The target is a MarR family transcriptional repressor from Morganellaceae.

Target sequence: MDKNELENALSLLQCTLVAQRTRYTPEQVTWGQYDILELLRLRGDLTPSQLSDTLAISRQNLSKFMRGLKTLGFIGQYRSDKDKRELITHLTDDGHAFLARAALGRKQNAEKIRLVLTRDEQARFIELSHKIINSLSPEKSDENKS

Starting minibinder sequence: SVARRLMDLIEEMGKELDAFMDLYNEFEKSVEENGPDNNEEMEDMIEVLLDEAAEVLDPEAAAYYSRRLEELLREVRA

Here is the predicted structure of the unmutated complex.
């Protein structure tokens, strides 16, 4: 009974968080595509090689993810002025806005949780969450997707 | 082989943009490791190349490479 209760709680929490993400960002963006947008936000404009190497995905899979993002209007590409053989990927204004809506959604979820948990419960949840994350993460430094 | 001809075409496109050379290197490695007769992989690569050529090359180059790629796609599907 205790074993099934944990499995069920984790499944319901995951489904709930995914549903909340969809409310704030309804565009059908995969997790791999989200990682591309976030990397561009954090590091600025990048080449396809820099994106695929950093995210540890194949160049071919990167192209598939990027086509969806271009169709949504979240990224664009241009040739470098300094080297016309170099293709540069950038976030559009709509790509920035999408990430801002996702961040707002996370903030609003945290505010709702702060209202239903005591401070001690919040501190314990954070501690337990880190333990779970560390346990489920690969121990090696390469958490790259392929 | 169709795989050799596809590699040669991707390499030619790579003279236009380094992003295509990245795809060439990846495909060459896959052929080396897995052999040249993976029609599903070739079809996937050709579709990626058709999409990217249309988006990033000027219209005349895109039309040229698209015709060449579609010929290979028909051979892969035959």
């Amino acid at each position: 009974m205790d074993k099934n209760e944990l499995e069920n709680a984790l499944s319901l929490l995951q489904c709930t968080l995914v549903a909340q993400r969809t409310r704030y960002t309804p565009e059908q963006v995969t997790w791999g595509q989200y990682d591309i947008l976030e990397l561009l936000r954090l590091r600025g404009d990048l080449t396809p090689s820099q994106l695929s190497d950093t995210l540890a995905i194949s160049r071919q899979n990167l192209s598939k993810f990027m086509r969806g993002l271009k169709t949504l209007g979240f990224i664009g590409q241009y040739r470098s002025d300094k080297d016309k053989r170099e293709l540069i990927t950038h976030l559009t204004d709509d790509g920035h806005a999408f990430l801002a809506r996702a961040a707002l959604g996370r903030k609003q979820n945290a505010e709702k949780i702060r209202l239903v948990l005591t401070r001690d419960e919040q501190a314990r949840f954070i501690e337990l969450s880190h333990k779970i994350i560390n346990s489920l993460s690969p121990e090696k430094s390469d958490e790259n997707k392929s | 082989s169709v795989a050799r001809r596809l590699m040669d075409l991707i390499e030619e496109m790579g003279k236009e943009l380094d992003a295509f050379m990245d795809l060439y290197n990846e495909f060459e490695k896959s052929v080396e490791e897995n052999g040249p007769d993976n029609n599903e992989e070739m079809e996937d690569m050709i579709e990626v190349l058709l999409d990217e050529a249309a988006e990033v090359l000027d219209p005349e180059a895109a039309a040229y490479y698209s015709r060449r790629l579609e010929e290979l796609l028909r051979e892969v599907r035959a």

Every structure described here, and every gain or loss, is a computed prediction and not a measurement.

The first mutant changes binder Leu17 to Met and Glu26 to Phe, and ranks far worse than the starting design, which remains the baseline. In that design, Leu17 lies in a loop against target Arg79 and Arg85, while Glu26, in the second helix, rests on target Ser58 and Arg59 and hydrogen bonds to the backbone of Arg59 and Gln60. The mutant cannot be placed reliably on the target. A phenyl ring cannot accept those hydrogen bonds, which may contribute.

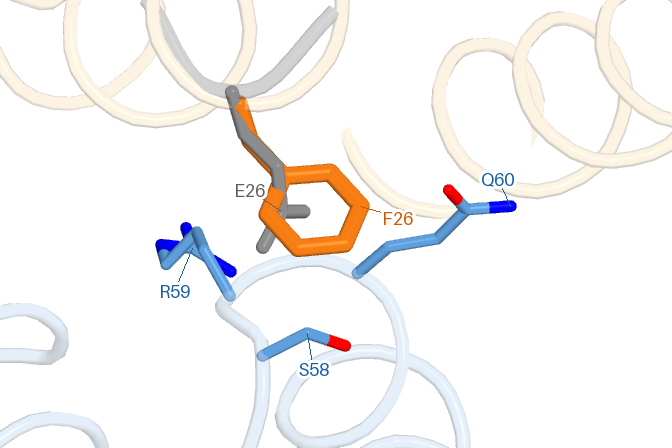
Glu26 to Phe, laid onto the baseline pose near Ser58, Arg59 and Gln60, with the old side chain gray, the new one orange and target residues blue. Here and below, any dashes link polar atoms that lie close in one sampled model; the text goes by what most predictions agree on, which may be fewer bonds.

Replacing Glu26 with Met and Asp51 with Ser also gives a far worse rank. Methionine is about as long as glutamate but lacks its carboxylate, and serine cannot reproduce the salt bridge from Asp51, in the third helix, to target Arg67. No dependable binding mode emerges, and the two losses cannot be weighed separately.

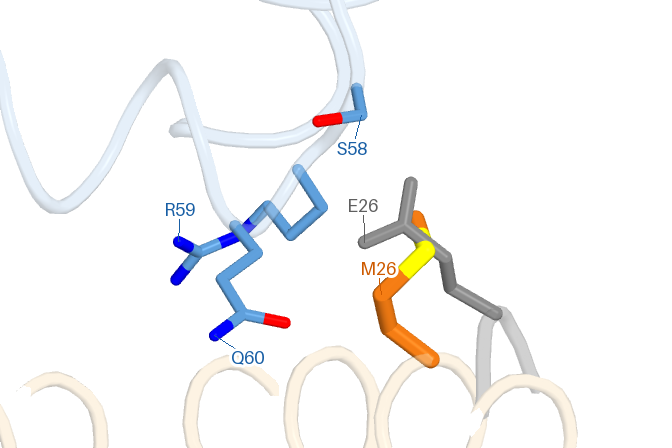
Glu26 to Met, with target Ser58, Arg59 and Gln60.

With Asp22 to Ser and Val56 to Gly, the design ranks worse. Asp22 lies against target Arg59, whereas serine only grazes it and Ser49. Gly56 gains a backbone hydrogen bond to target Arg79 but gives up the valine's contact with Leu87. Binder Ala19 also loses touch with Leu87, and binder Lys15 loses its backbone hydrogen bond to Arg85. The smaller side chains probably leave the interface less well filled.

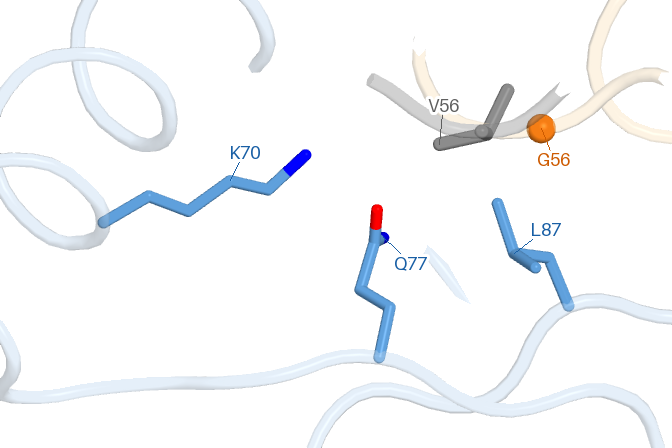
Val56 to Gly, with target Lys70, Gln77 and Leu87.

A mutant combining Lys15 to Glu, Glu16 to Ala and Glu26 to Gln ranks far worse, and its position on the target is uncertain. In the baseline, Lys15 bonds to target Arg85 through backbone and Glu16 is peripheral. Glutamine keeps the shape of Glu26 without its charge, so the target backbone there may prefer a charged acceptor, although the accompanying replacements could also be responsible.

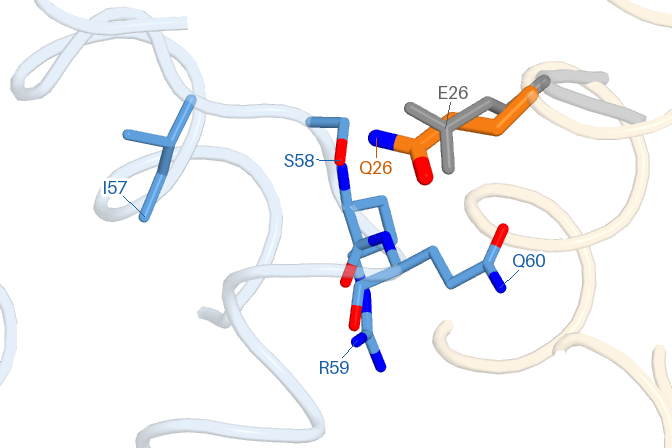
Glu26 to Gln, laid onto the baseline pose beside target Ile57, Ser58, Arg59 and Gln60.

Glu16 to Tyr, Leu17 to Asn and Ala19 to Glu together rank far worse. Asparagine offers less nonpolar surface than leucine to target Arg79 and Arg85. Glutamate adds bulk and charge where Ala19 meets target Leu87 and makes a backbone hydrogen bond to Arg59. Either could be unfavorable, but the modelled complex is too uncertain to tell.

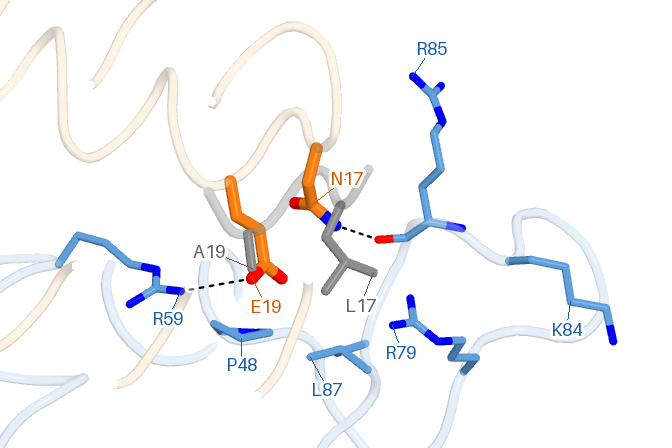
Ala19 to Glu and Leu17 to Asn, with target Pro48, Arg59, Arg79, Lys84, Arg85 and Leu87.

The pairing of Leu17 to Glu with Val48 to Asn likewise ranks far worse and yields no trustworthy complex. In the baseline, Val48 in the third helix leans on target Lys64, much as Leu17 leans on the two arginines. Lysine and arginine have hydrocarbon stems beneath their charged tips, and polar replacements may cover these poorly, even when the charge is complementary.

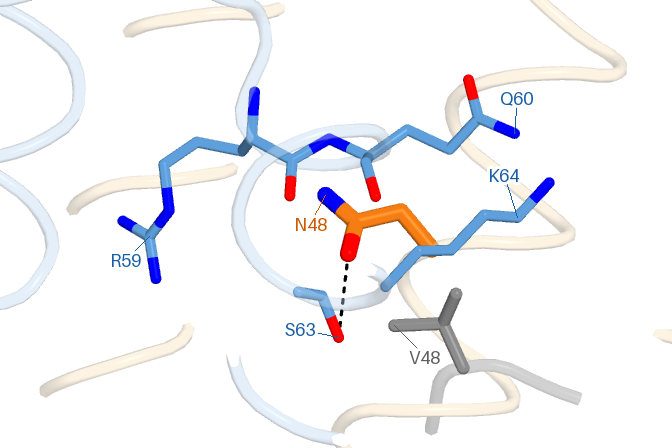
Val48 to Asn, with target Arg59, Gln60, Ser63 and Lys64.

Changing Leu23 to Pro and Met45 to Lys produces a far worse rank. Both original residues touch target Gln60, and Leu23 also meets Arg59. The mutant has no reliable placement. Proline could disrupt the binder's second helix, while lysine brings a positive charge toward an already basic surface.

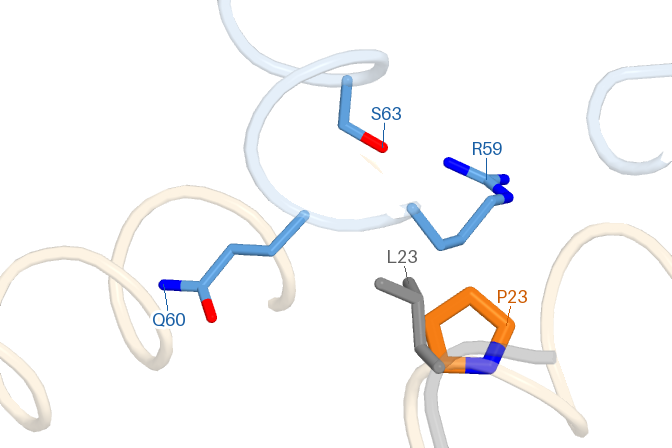
Leu23 to Pro, laid onto the baseline pose near target Arg59, Gln60 and Ser63.

Asp51 to Glu with Val56 to Ser ranks far worse, again without a credible docked arrangement. Glutamate preserves the charge that pairs with target Arg67, though at a longer reach. Serine removes the branched nonpolar group that meets target Leu87, plausibly the more disruptive change.

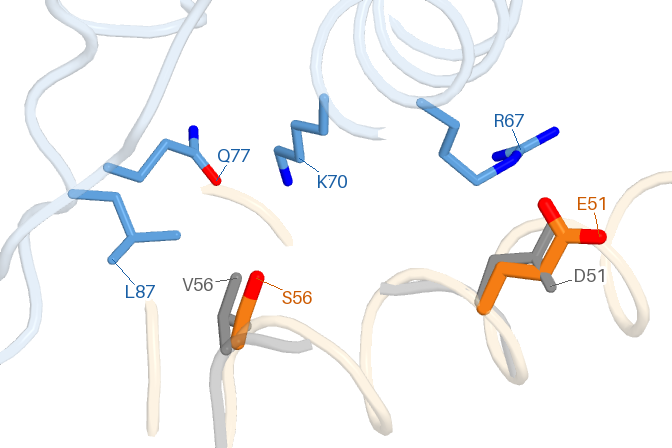
Val56 to Ser and Asp51 to Glu, with target Arg67, Lys70, Gln77 and Leu87.

When Glu16 to Tyr accompanies Asp51 to Glu, the mutant ranks worse, by less than the preceding one. Its placement is also uncertain. Glu16 only skims the target and position 51 remains acidic, so the baseline contacts offer no clear explanation.

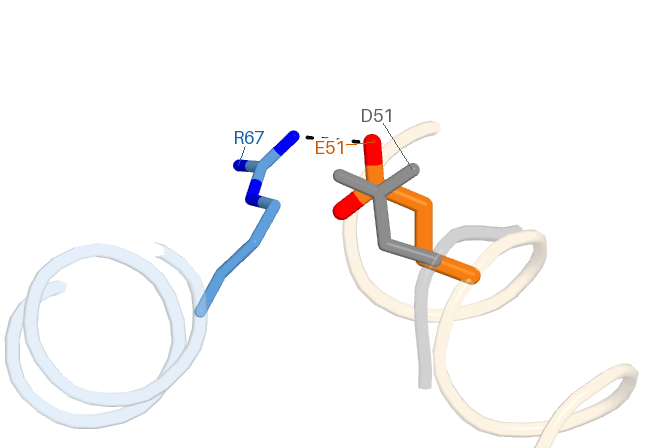
Asp51 to Glu, with target Arg67.

The combination of Glu16 to Asp, Leu17 to His and Leu23 to Phe ranks worse. Asp16 stays marginal, and Phe23 meets target Arg59 and Gln60 as leucine does. His17 keeps contact with target Arg85 and hydrogen bonds to its backbone, but no longer reaches Arg79. Binder Gly14 and Lys15 lose their backbone hydrogen bonds to Arg85. These losses may outweigh both the new bond and the relief of a like-charge approach between binder Asp18 and target Asp83.

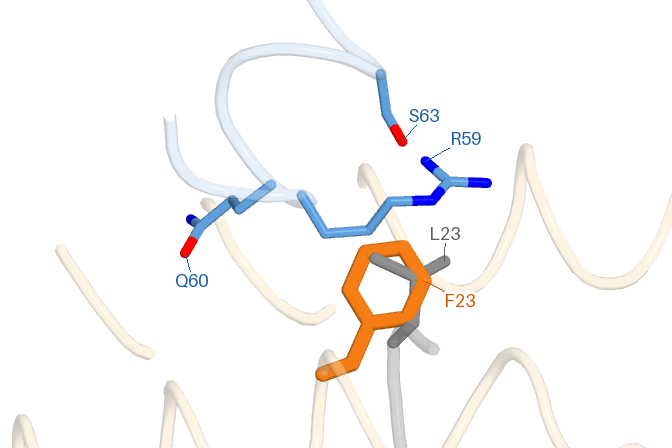
Leu23 to Phe, with target Arg59, Gln60 and Ser63.

A mutant carrying Asp18 to Leu and Val56 to Tyr ranks better and becomes the baseline. Leu18, in the second helix, gives up a salt bridge to target Arg85 but retains the packing and the backbone hydrogen bond, and it removes the negative charge near target Asp83. Tyr56 still covers target Leu87, now also lies against Gln77 and hydrogen bonds to it, and makes a backbone hydrogen bond to Arg79. Binder Asp22 gains a salt bridge to Arg59, while the bonds from Gly14 and Lys15 to Arg85 and the contact of Ala19 with Leu87 disappear. Reduced repulsion and fuller coverage of the target's strands could both contribute.

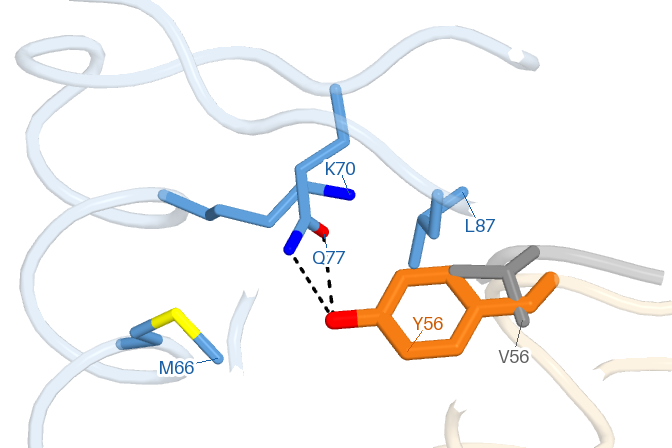
Val56 to Tyr, with target Met66, Lys70, Gln77 and Leu87.

On this new baseline, Ala19 to Glu with Glu26 to Asp ranks worse. Glu19 reaches target Pro48 and Leu87, setting a charged residue against nonpolar ones, and the backbone hydrogen bond to Arg59 is lost. The shorter Asp26 keeps its bonds to the backbone of target Arg59 and Gln60 but falls away from Ser58. Binder Asp22 also loses its salt bridge, suggesting a poorer fit around Arg59.

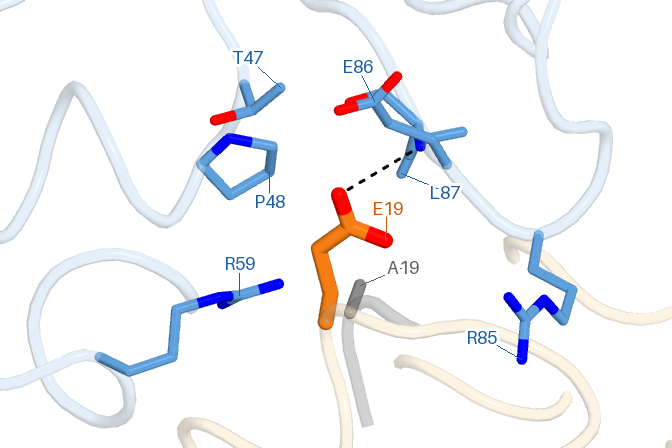
Ala19 to Glu, with target Thr47, Pro48, Arg59, Arg85, Glu86 and Leu87.

Leu17 to Lys and Glu52 to Lys give a far worse rank and no convincing complex. In the baseline, Leu17 touches target Arg79, Arg85 and Leu87, and Glu52, in the third helix, forms a salt bridge with Arg59 and a hydrogen bond with Ser63. Both lysines would face arginines, making repulsion a likely cause.

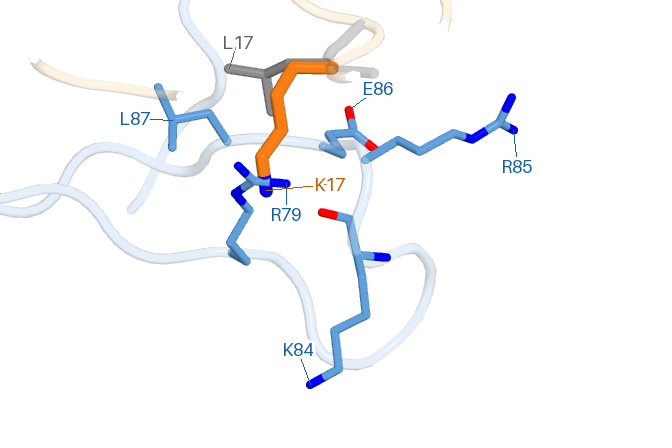
Leu17 to Lys, laid onto the baseline pose near target Arg79, Lys84, Arg85, Glu86 and Leu87.

The mutant with Asp22 to Glu, Leu23 to His and Val48 to Leu ranks far worse. The original residues fit against target Ser49, Arg59, Gln60 and Lys64. All three replacements are larger, and histidine is also more polar than leucine. They may upset a close fit, but no reliable geometry is available to confirm it.

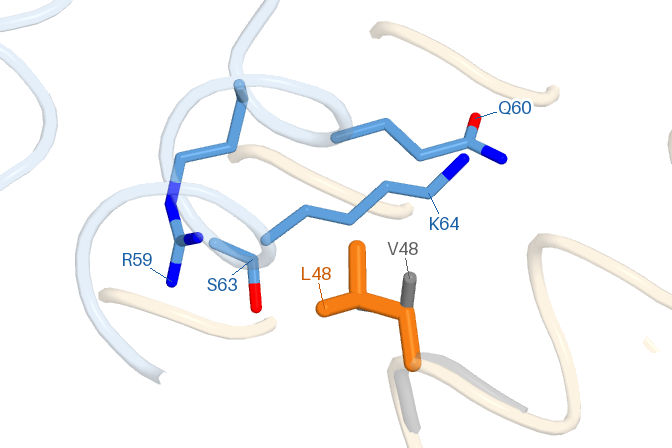
Val48 to Leu, laid onto the baseline pose near target Arg59, Gln60, Ser63 and Lys64.

A far worse rank also follows Leu23 to Ile, Asp51 to Glu and Glu52 to Met, with the binding mode unresolved. Methionine cannot replace the bonds from Glu52 to target Arg59 and Ser63, which is the most obvious chemical loss. The altered branching beside Gln60 and the longer acid beside Arg67 may matter too.

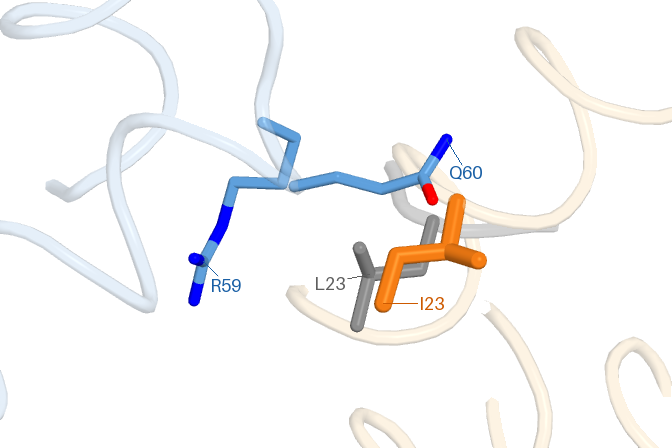
Leu23 to Ile, with target Arg59 and Gln60.

With Ala19 to Thr and Glu41 to Asp, the design ranks better, and both replacements enter the baseline. Threonine offers a compact hydroxyl-bearing side chain and hydrogen bonds to target Arg59, where alanine relies on a backbone bond. Glu41 only brushes target Gln60, and Asp41 has no persistent contact. Binder Asp22 loses its salt bridge to Arg59, and Asp44 and Val48 lose their interactions with Lys64. The new bond may help, but the contacts do not fully account for the gain.

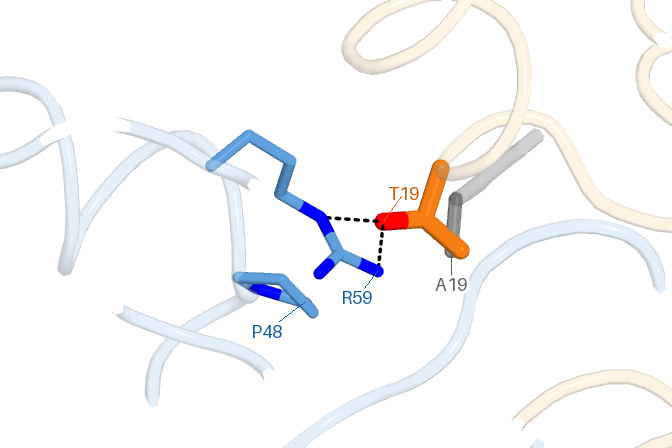
Ala19 to Thr, with target Pro48 and Arg59.

Introducing Glu16 to Tyr, Met45 to Leu and Asp51 to Trp yields a mutant that ranks better and is carried forward. Tyr16 remains at the fringe, and Leu45 preserves the contact with target Gln60. Trp51 exchanges the salt bridge to target Arg67 for packing against both Arg67 and Lys70, whose long side chains suit a broad aromatic ring. Binder Asp44 gains a hydrogen bond to Gln60 and recovers its salt bridge to Lys64, and Val48 meets Lys64 again. The third helix appears better seated, though the credit belongs to the set.

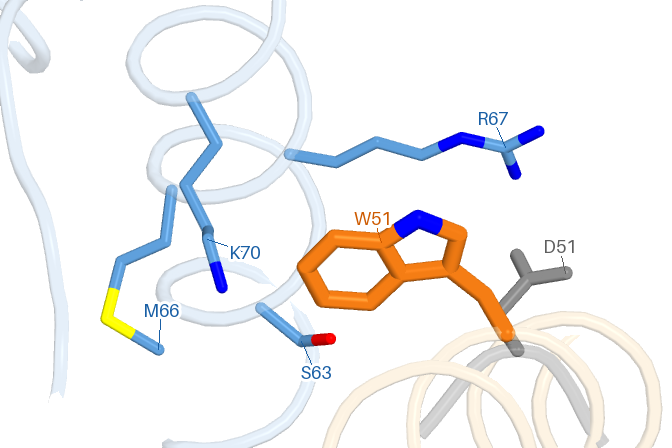
Asp51 to Trp, with target Ser63, Met66, Arg67 and Lys70.

Glu52 to Asp together with Glu55 to Pro ranks worse. Asp52 maintains the bonds to target Arg59 and Ser63, but Pro55 loses the packing and salt bridge that glutamate makes with Lys70 and may distort the third helix. A new hydrogen bond from binder Tyr56 to Lys70 apparently does not compensate.

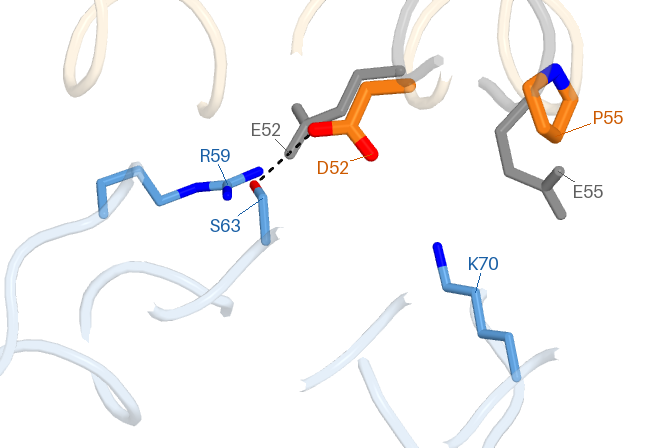
Glu52 to Asp and Glu55 to Pro, with target Arg59, Ser63 and Lys70.

The best design overall is thus the baseline carrying Tyr16, Leu18, Thr19, Asp41, Leu45, Trp51 and Tyr56. It ranks far better than the starting design, and its interface is predicted with confidence.

Its sequence is: SVARRLMDLIEEMGKYLLTFMDLYNEFEKSVEENGPDNNEDMEDLIEVLLWEAAEYLDPEAAAYYSRRLEELLREVRA

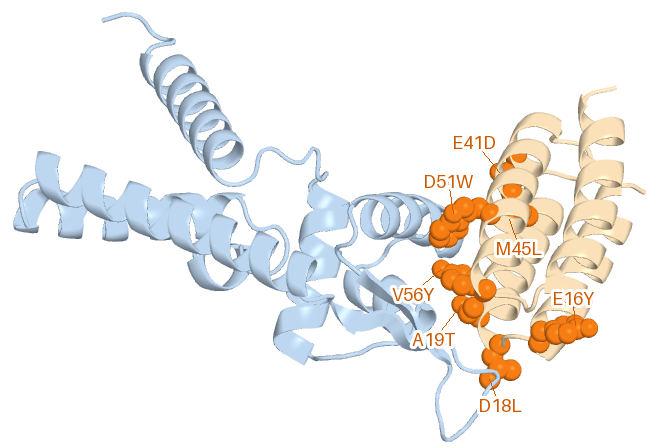
The final complex, with the target pale blue, the binder pale orange and side chains that differ from the start as orange spheres.

For this basic target surface, the predictions favor precisely placed acids supported by nonpolar and aromatic packing. The region around target Arg59 is central. Binder Glu26 accepts hydrogen bonds from the backbone of Arg59 and Gln60, Glu52 engages Arg59 and Ser63, Asp22 lies against Arg59 and bonds to Ser49, and the small, polar Thr19 bonds to Arg59 while touching Pro48. Binder Asp44 and Glu55 supply the acids for target Lys64 and Lys70.

Around these polar anchors, the favored binder has leucines at 17 and 18 against target Arg85, leucines at 23 and 45 against Gln60, and valine at 48 against Lys64. Large aromatics suit two sites, with Trp51 across target Arg67 and Lys70 and Tyr56 against Gln77 and Leu87. Salt bridges at binder positions 18 and 51 appear dispensable when suitable packing takes their place.

The predictions disfavor losing the acid at binder position 26 or 52, replacing Leu17, Leu23 or Val48 with any residue tried, placing glutamate at 19, shrinking position 56, adding lysine opposite basic residues and putting proline in the contact helices. Because every mutant combines replacements, these preferences are inferred from groups of changes and remain uncertain for any single position.